A nanobody against a Terrabacteria NUDIX hydrolase

The surface this nanobody covers on its target, a NUDIX hydrolase from the Terrabacteria group, is chemically mixed. Strands present phenylalanine, methionine and other nonpolar side chains, a helix and nearby loops are rich in acidic residues, and another loop offers a lysine and a leucine. All structures and effects described here are computational predictions, judged at the interface, and none is measured.

Target sequence: MTVRCIMVFLYKWQNGEPRYLLLKRNPKLGGYWQPVTGFIDEPETNRHAALRELTEETGIEEYERVTDPNHYFFFDMNGTSCSVSVLAVEVTDPPEIEISFEHTECKWLSYEEARQTLYWENNVETLDKLHQQLLAQGKH

Starting nanobody: QVQLVESGGGLVQPGGRLRLSCAASGFTFIPYVMQWYRQSPGTERELVAAIDHFGIGADYGDSVKGRFTISRDNAKTTVYLEMNSLKPEDTATYYCSAERKYTQYWGRGTQVTVSS

Folding the sequences together gives this model.
């Protein structure tokens, strides 16, 4: 069986560089650092699921833009196959992050810090592609 | 209709073992953290064990660590609790629970009695 998942990189511009929000999963749920992630509830779209999960996991309800890095991947974990659709969301002057029970900590990190903090290699690969895309746009 | 149906409870002597099962239906199973709670008369309901979506992480109450093991089978939408080295103080009603963000479902419970 294949479960449909969403991954959301929330970012903001600081001193001309993007900074990314990472969340630390509750130790009893793995304890690793990740971007906002969640499951797609049929029949919702990838975009709807991404924005819903963003609000549920961070409390953020307003954003500047949504970027699709044209990236998705698959993984298997303990007999469960998952497909992951990726979106990026830009915020300006975001409010204090309100983390859910699934996480214990959050941090706004530079690209280099986020790259070294992410636990899963597929998350690092996704961040690398998104970061190159954001730099090519040359904004803020 | 959401259902969580526990089974496998019963009467067992101290030092014995039991395996509880919880069959889930009526909702999408994988997004939920699955849990076992228990409650004895006159006490508050306490967490016994919890297991994440993919079975990577599990947590246990201090009094059951090393004796109980939680597992889940996502293909069968079932969560298990293997209980070994049972003690009289493990006597309780055991409840299956599924939790996601602001949603939590409960089973009706199954009785476990550990007595001579």
């Amino acid at each position: 069986m294949t479960v449909r998942c969403i991954m959301v990189f929330l970012y903001k511009w600081q001193n001309g560089e993007p900074r990314y929000l990472l969340l630390k999963r509750n130790p009893k749920l793995g304890g690793y650092w990740q971007p906002v992630t969640g499951f797609i509830d049929e029949p919702e779209t990838n975009r709807h699921a991404a924005l819903r999960e963003l609000t549920e996991e961070t409390g953020i309800e307003e954003y500047e833009r949504v970027t699709d890095p044209n990236h998705y991947f698959f993984f298997d974990m303990n007999g469960t196959s998952c497909s992951v659709s990726v979106l990026a969301v830009e915020v300006t002057d975001p409010p204090e992050i309100e983390i859910s029970f699934e996480h214990t900590e959050c941090k706004w990190l530079s690209y280099e810090e986020a790259r070294q903090t992410l636990y899963w290699e597929n998350n690092v690969e996704t961040l690398d592609k998104l970061h190159q895309q954001l730099l090519a746009q040359g904004k803020h | 209709q959401v259902q969580l149906v526990e089974s496998g409870g019963g009467l067992v002597q101290p030092g014995g073992r039991l395996r509880l099962s919880c069959a889930a239906s009526g909702f999408t199973f994988i997004p939920y953290v699955m849990q076992w709670y228990r409650q004895s008369p006159g006490t508050e309901r306490e967490l016994v064990a919890a297991i994440d979506h993919f079975g990577i992480g599990a947590d246990y109450g201090d009094s059951v660590k090393g004796r109980f093991t939680i597992s889940r089978d996502n293909a069968k939408t079932t969560v298990y609790l293997e209980m070994n080295s049972l003690k009289p103080e493990d006597t309780a009603t055991y409840y299956c629970s599924a939790e996601r963000k602001y949603t939590q479902y409960w089973g009706r419970g199954t009785q476990v009695t550990v007595s001579s």

Numbering is sequential along each chain and follows no antibody scheme. Target residues are always marked as such, and all others belong to the binder. Each variant is built on and compared with the incumbent, the best design so far.

In this binder, G55L+I56L+E99P sharply reduces predicted binding. In the incumbent, G55 and I56 of CDR2 lie by target N78 and M77 respectively, and E99 of CDR3 rests against target F101. The variant cannot be placed reliably on the target. Losing a glycine and adding a proline both restrict the backbone, so the loops may be distorted.

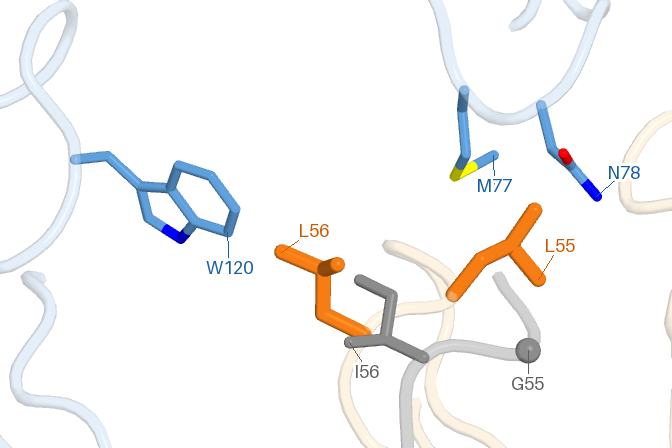
I56L and G55L near target M77, N78 and W120, with old side chains gray, new ones orange and target residues blue. Throughout, dashed lines are the polar contacts of just the one model drawn; the text follows the consensus of the predictions, so the two can differ.

F54W+I56L+E99I likely makes a poorer binder than the incumbent. F54 in CDR2 nestles among target F39, M77, T80 and C82 and makes a backbone hydrogen bond to target N78. Tryptophan may be too bulky for that spot, but the variant has no dependable structure in which to check.

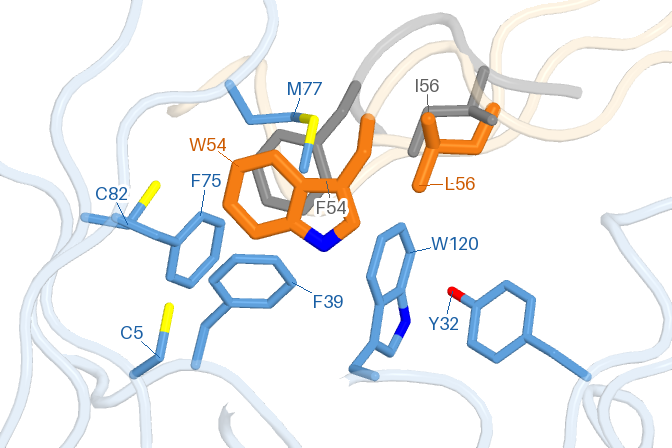
F54W and I56L with target F39, F75, M77 and C82.

When you put G57Y+K101P into the binder, predicted affinity rises, and this variant becomes the incumbent. G57 in CDR2 has no stable partner, whereas tyrosine reaches target L29, G30 and Y32. In CDR3, K101 gives up salt bridges to target E53, E57 and E102, and proline settles against target E56, S100 and E102. Elsewhere, V33 gains target F101, I56 gains target N78, and H53 hydrogen-bonds to target E102, while framework N74 loses its bond to target T80. Broader packing and a stiffer CDR3 may outweigh the lost charge pairs.

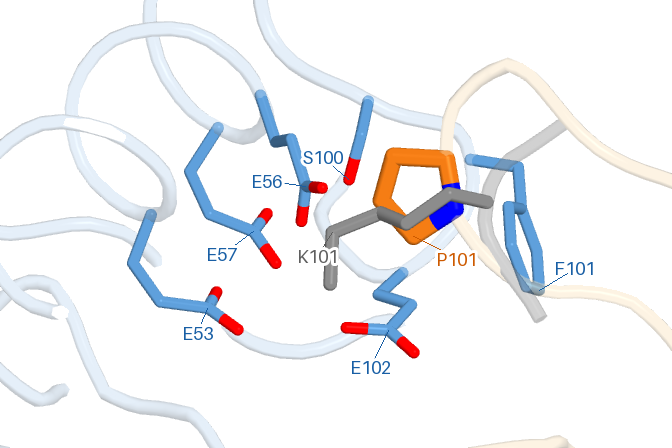
K101P with target E53, E56, E57, S100 and E102.

Calculations indicate that P31V+D52V strongly disfavors complex formation. P31 in CDR1 leans on target F39, and D52 in CDR2 only grazes target L29. No trustworthy binding mode emerges with the valines. These modest contacts do not explain so large a loss, which might reflect altered loop shape.

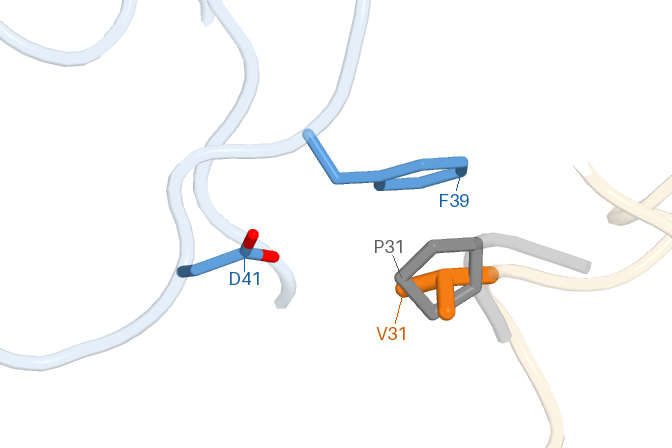
P31V beside target F39 and D41.

In this binder, I30L+A58W+E99G reduces modelled binding. Leucine at CDR1 position 30 keeps target F39 and adds target V3, while tryptophan at CDR2 position 58 skims target K28 just as alanine does. Glycine at 99 gives up most of the contact with target F101, a plausible source of the loss.

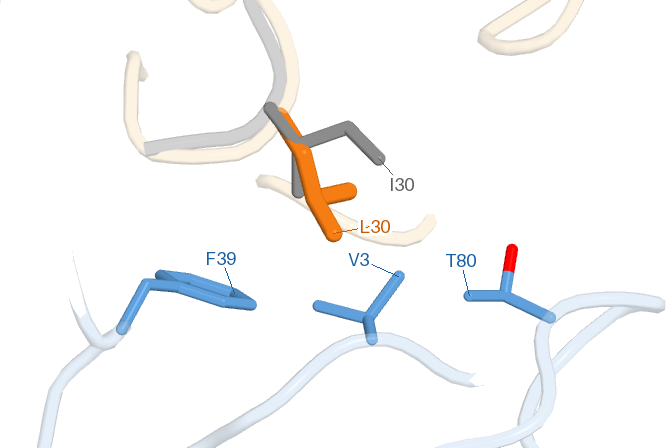
I30L with target V3, F39 and T80.

I30S+V33T+D59L likely gives a far poorer binder than the incumbent. Beforehand, I30 touches target F39, V33 in CDR1 meets target L29 and F101, and D59 in CDR2 lies along target K28. The variant's placement is uncertain, but hydroxyl groups may be a poor match for the nonpolar partners of CDR1.

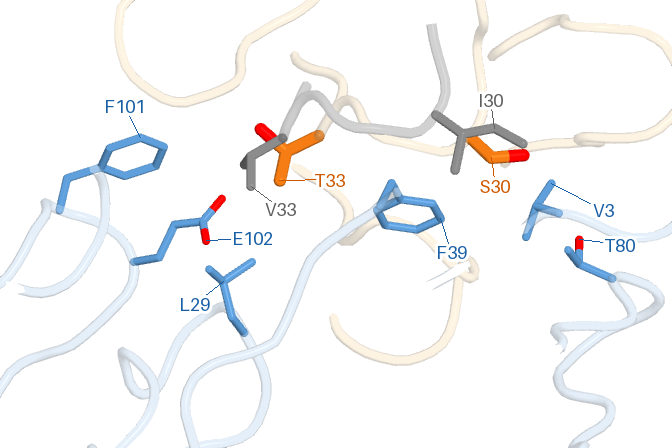
I30S and V33T with target V3, L29, F39 and F101.

When you put F54V+I56Q+P101E into the binder, expected affinity falls steeply, and no reliable complex is found. Valine removes the ring that sits on the target's strands, and glutamine puts a polar group where I56 meets target M77. Glutamate brings negative charge to a position facing target E56 and E102. Any of these could contribute.

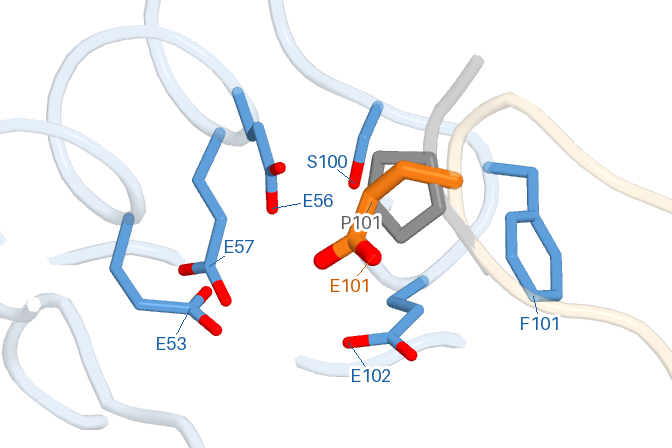
P101E with target E53, E56, E57 and E102.

Calculations indicate that P31G+E99K+Y102H favors complex formation, and all three mutations are carried forward. Glycine loosens the contact with target F39, while K99 and H102 in CDR3 keep their predecessors' partners, target F101 and E56. T28 in CDR1 gains a hydrogen bond to target D41 and I30 reaches target T80, though Y57 loses target Y32 and R100 loses a salt bridge to target E53. Trading glutamate for lysine may suit this acidic region, and glycine may let CDR1 resettle.

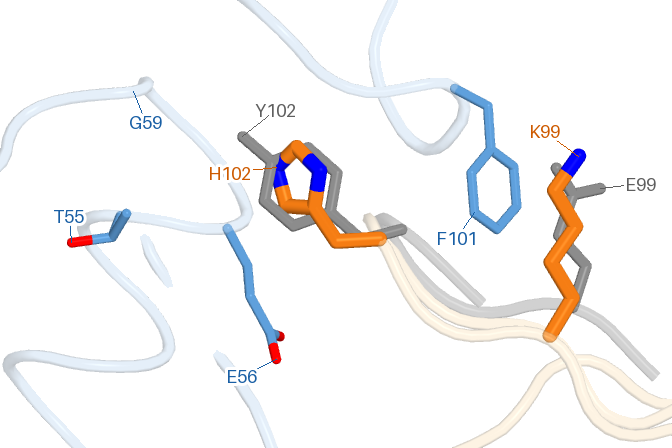
Y102H and E99K with target T55, E56, G59 and F101.

In this binder, V33M+D59A+K99G weakens predicted binding. Methionine retains target L29 and F101, but alanine removes the salt bridge from D59 to target K28, and glycine at 99 lets go of target F101. The hydrogen bonds from T28 to target D41 and from H53 to target E102 also disappear, as does contact between P101 and target E102. The shortened side chains may loosen the wider interface.

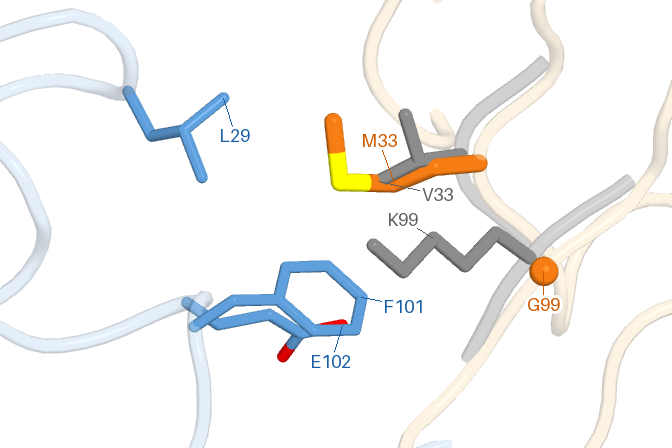
V33M and K99G with target L29, F101 and E102.

H53L+F54M+Y57D is likely a much poorer binder than the incumbent. It strips CDR2 of the H53 ring, which meets target F39 and hydrogen-bonds to target E102, the F54 ring, which now also reaches target F75, and the Y57 ring over target L29 and G30. The variant has no convincing docked position, suggesting that these rings matter as a group.

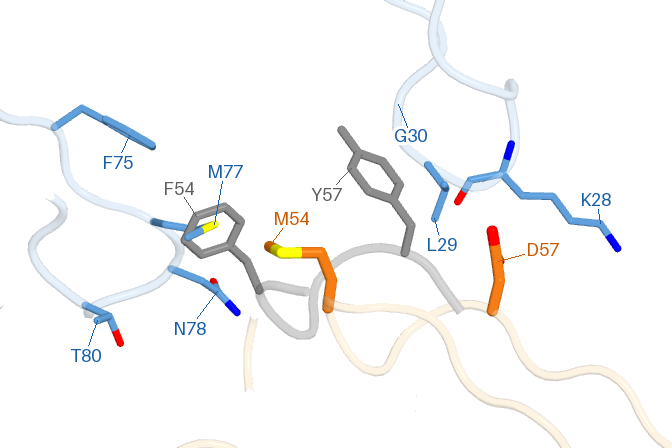
F54M and Y57D with target L29, G30, F75, M77 and T80.

When you put T28Q+F54L into the binder, computed affinity falls. Glutamine stays against target D41 but moves the hydrogen bond to the backbone of target I40. Leucine keeps target F39, M77 and T80 and the backbone bond to target N78, yet misses target F75 and C82, and I30 loses target T80. The smaller side chain probably fills this nonpolar patch less completely.

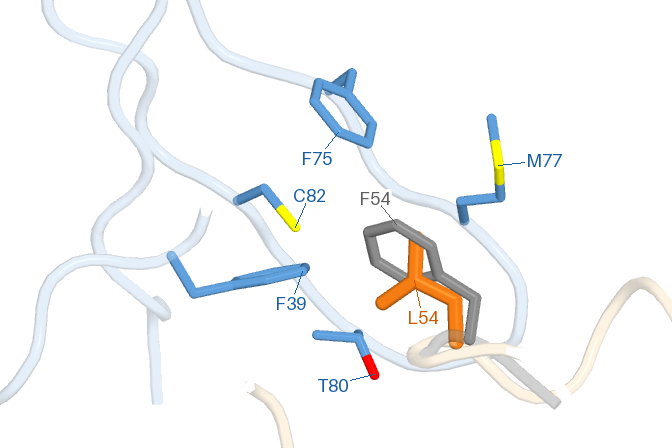
F54L among target F39, F75, M77, T80 and C82.

Calculations indicate that I56V+Y57K+K99L disfavors complex formation. Valine still meets target M77 and N78, and leucine still meets target F101. The clearest change is at 57, where lysine leaves target L29 and G30 for target K28, a neighbor of like charge. That shift may be costly, as may the loss of positive charge at 99.

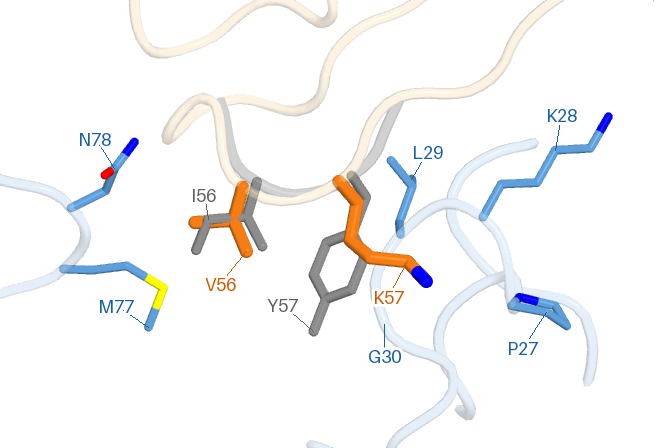
Y57K and I56V with target K28, L29, G30, M77 and N78.

In this binder, I30L+I56L+R100H greatly reduces predicted binding. The leucines keep most of the isoleucines' partners, although position 30 loses target T80. R100 in CDR3 forms salt bridges with target D41 and E56 despite lying near target R52, whereas histidine merely brushes target E56 and F101. The missing bridges are the likeliest cause, though R100H is not tested alone.

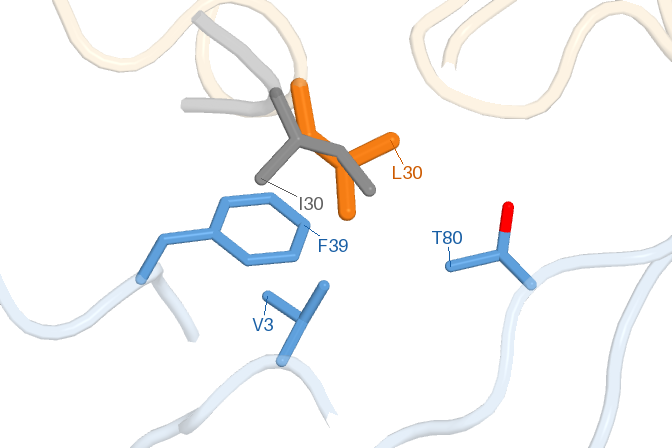
I30L beside target V3, F39 and T80.

G31D+G55D likely yields a far poorer binder than the incumbent. D31 makes fuller contact with target F39 than glycine does, and D55 turns a glancing contact with target N78 into a backbone hydrogen bond. However, D31 sits close to acidic target D41 and E53, while I30 loses target T80 and P101 loses target E102. Charge repulsion plausibly outweighs the new contacts.

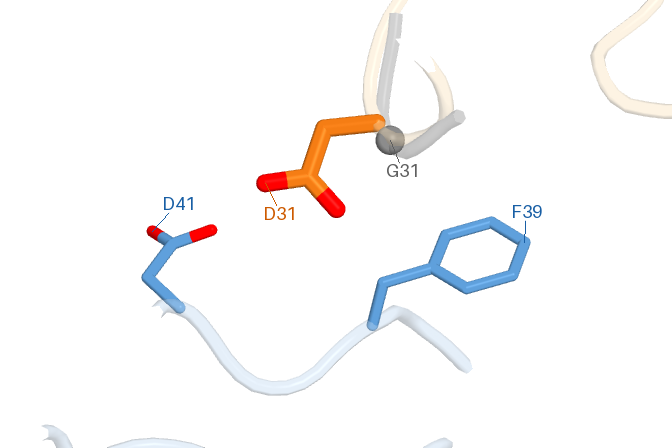
G31D beside target F39 and D41.

When you put Y57R+D59G into the binder, modelled affinity drops. Arginine covers target L29 and G30, as tyrosine does, and also touches target K28. Glycine, however, abandons the salt bridge to that lysine. Target K28 thus exchanges an acidic partner for a basic neighbor, which may explain the decline.

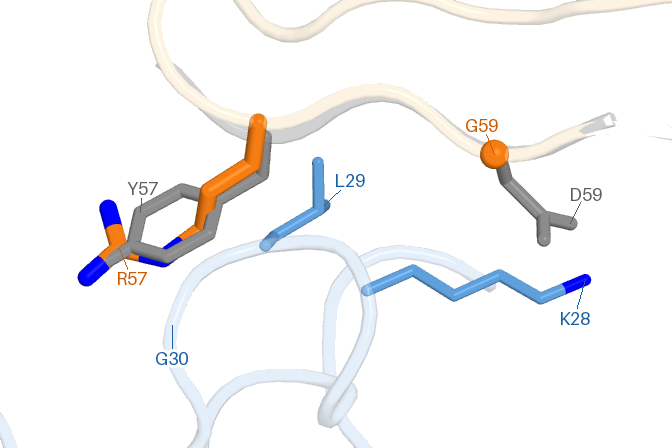
Y57R and D59G with target K28, L29 and G30.

Calculations indicate that V33I+A58T+H102R favors complex formation, making this variant the incumbent. Isoleucine keeps target F101 but not target L29, position 58 has no lasting contact before or after, and residue 102 moves from target E56 to target T55. I30 loses target T80, and H53 loses its hydrogen bond to target E102. The contacts do not explain the gain, although arginine's charge may complement the acidic surroundings.

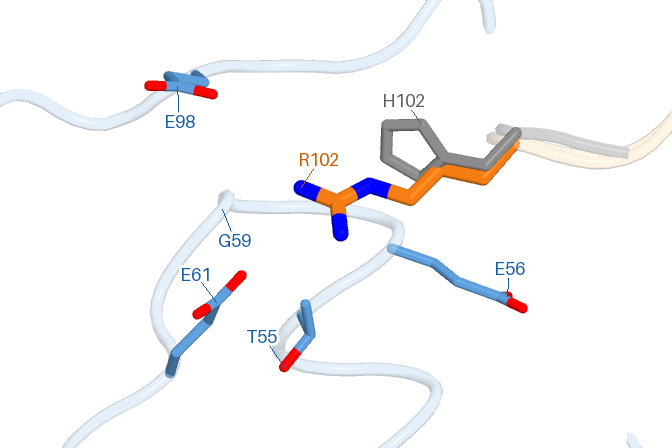
H102R with target T55, E56, E61 and E98.

In this binder, I56Y+P101Y sharply lowers predicted binding. Y101 adds hydrogen bonds to target E53 and E57 but lacks proline's contact with target F101. R102 leaves target T55 to bond with the backbone of target E56 and E98, and G55 gains a backbone bond to target N78. Meanwhile, Y56 loses target M77 and scarcely reaches target N78. The new hydrogen bonds apparently cannot repay the lost packing or proline's rigidity.

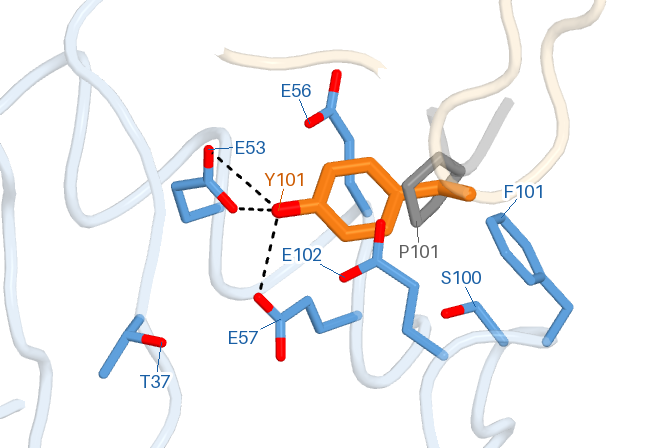
P101Y with target E53, E56, E57, F101 and E102.

The best design overall carries P31G+V33I+G57Y+A58T+E99K+K101P+Y102R. It has a confidently modelled interface and is predicted to bind far better than the starting nanobody.

Final sequence: QVQLVESGGGLVQPGGRLRLSCAASGFTFIGYIMQWYRQSPGTERELVAAIDHFGIYTDYGDSVKGRFTISRDNAKTTVYLEMNSLKPEDTATYYCSAKRPRTQYWGRGTQVTVSS

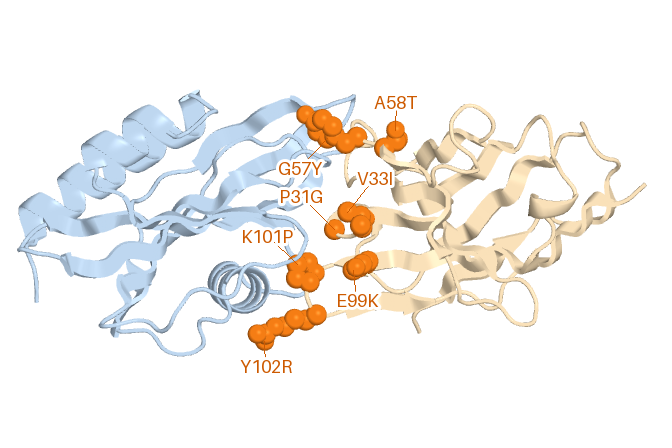
The final complex, with the target pale blue, the binder pale orange and side chains that differ from the start as orange spheres.

Because mutations always come in groups, preferences at single positions remain inferences. On the target's strands, the predictions favor closely fitted, largely nonpolar packing: F54 among target F39, F75, M77, T80 and C82, I56 against target M77, and I30 and H53 against target F39. Every variant that replaces one of these fares worse, even when the replacement is similar. At the target's K28 to G30 loop, they favor an aromatic residue at 57 and an aspartate at 59 to pair with the lysine.

Toward the acidic region, the predictions favor a positively charged CDR3, with R100 bridging target D41 and E56, K99 and R102 nearby, and a compact proline at 101. I33 and K99 cover target F101, T28 hydrogen-bonds to target D41, and glycines sit at 31 and 55. The predictions argue against acidic residues at 31 or 101, against removing the CDR2 rings or the salt bridges of D59 and R100, and against trading nonpolar packing for extra hydrogen bonds.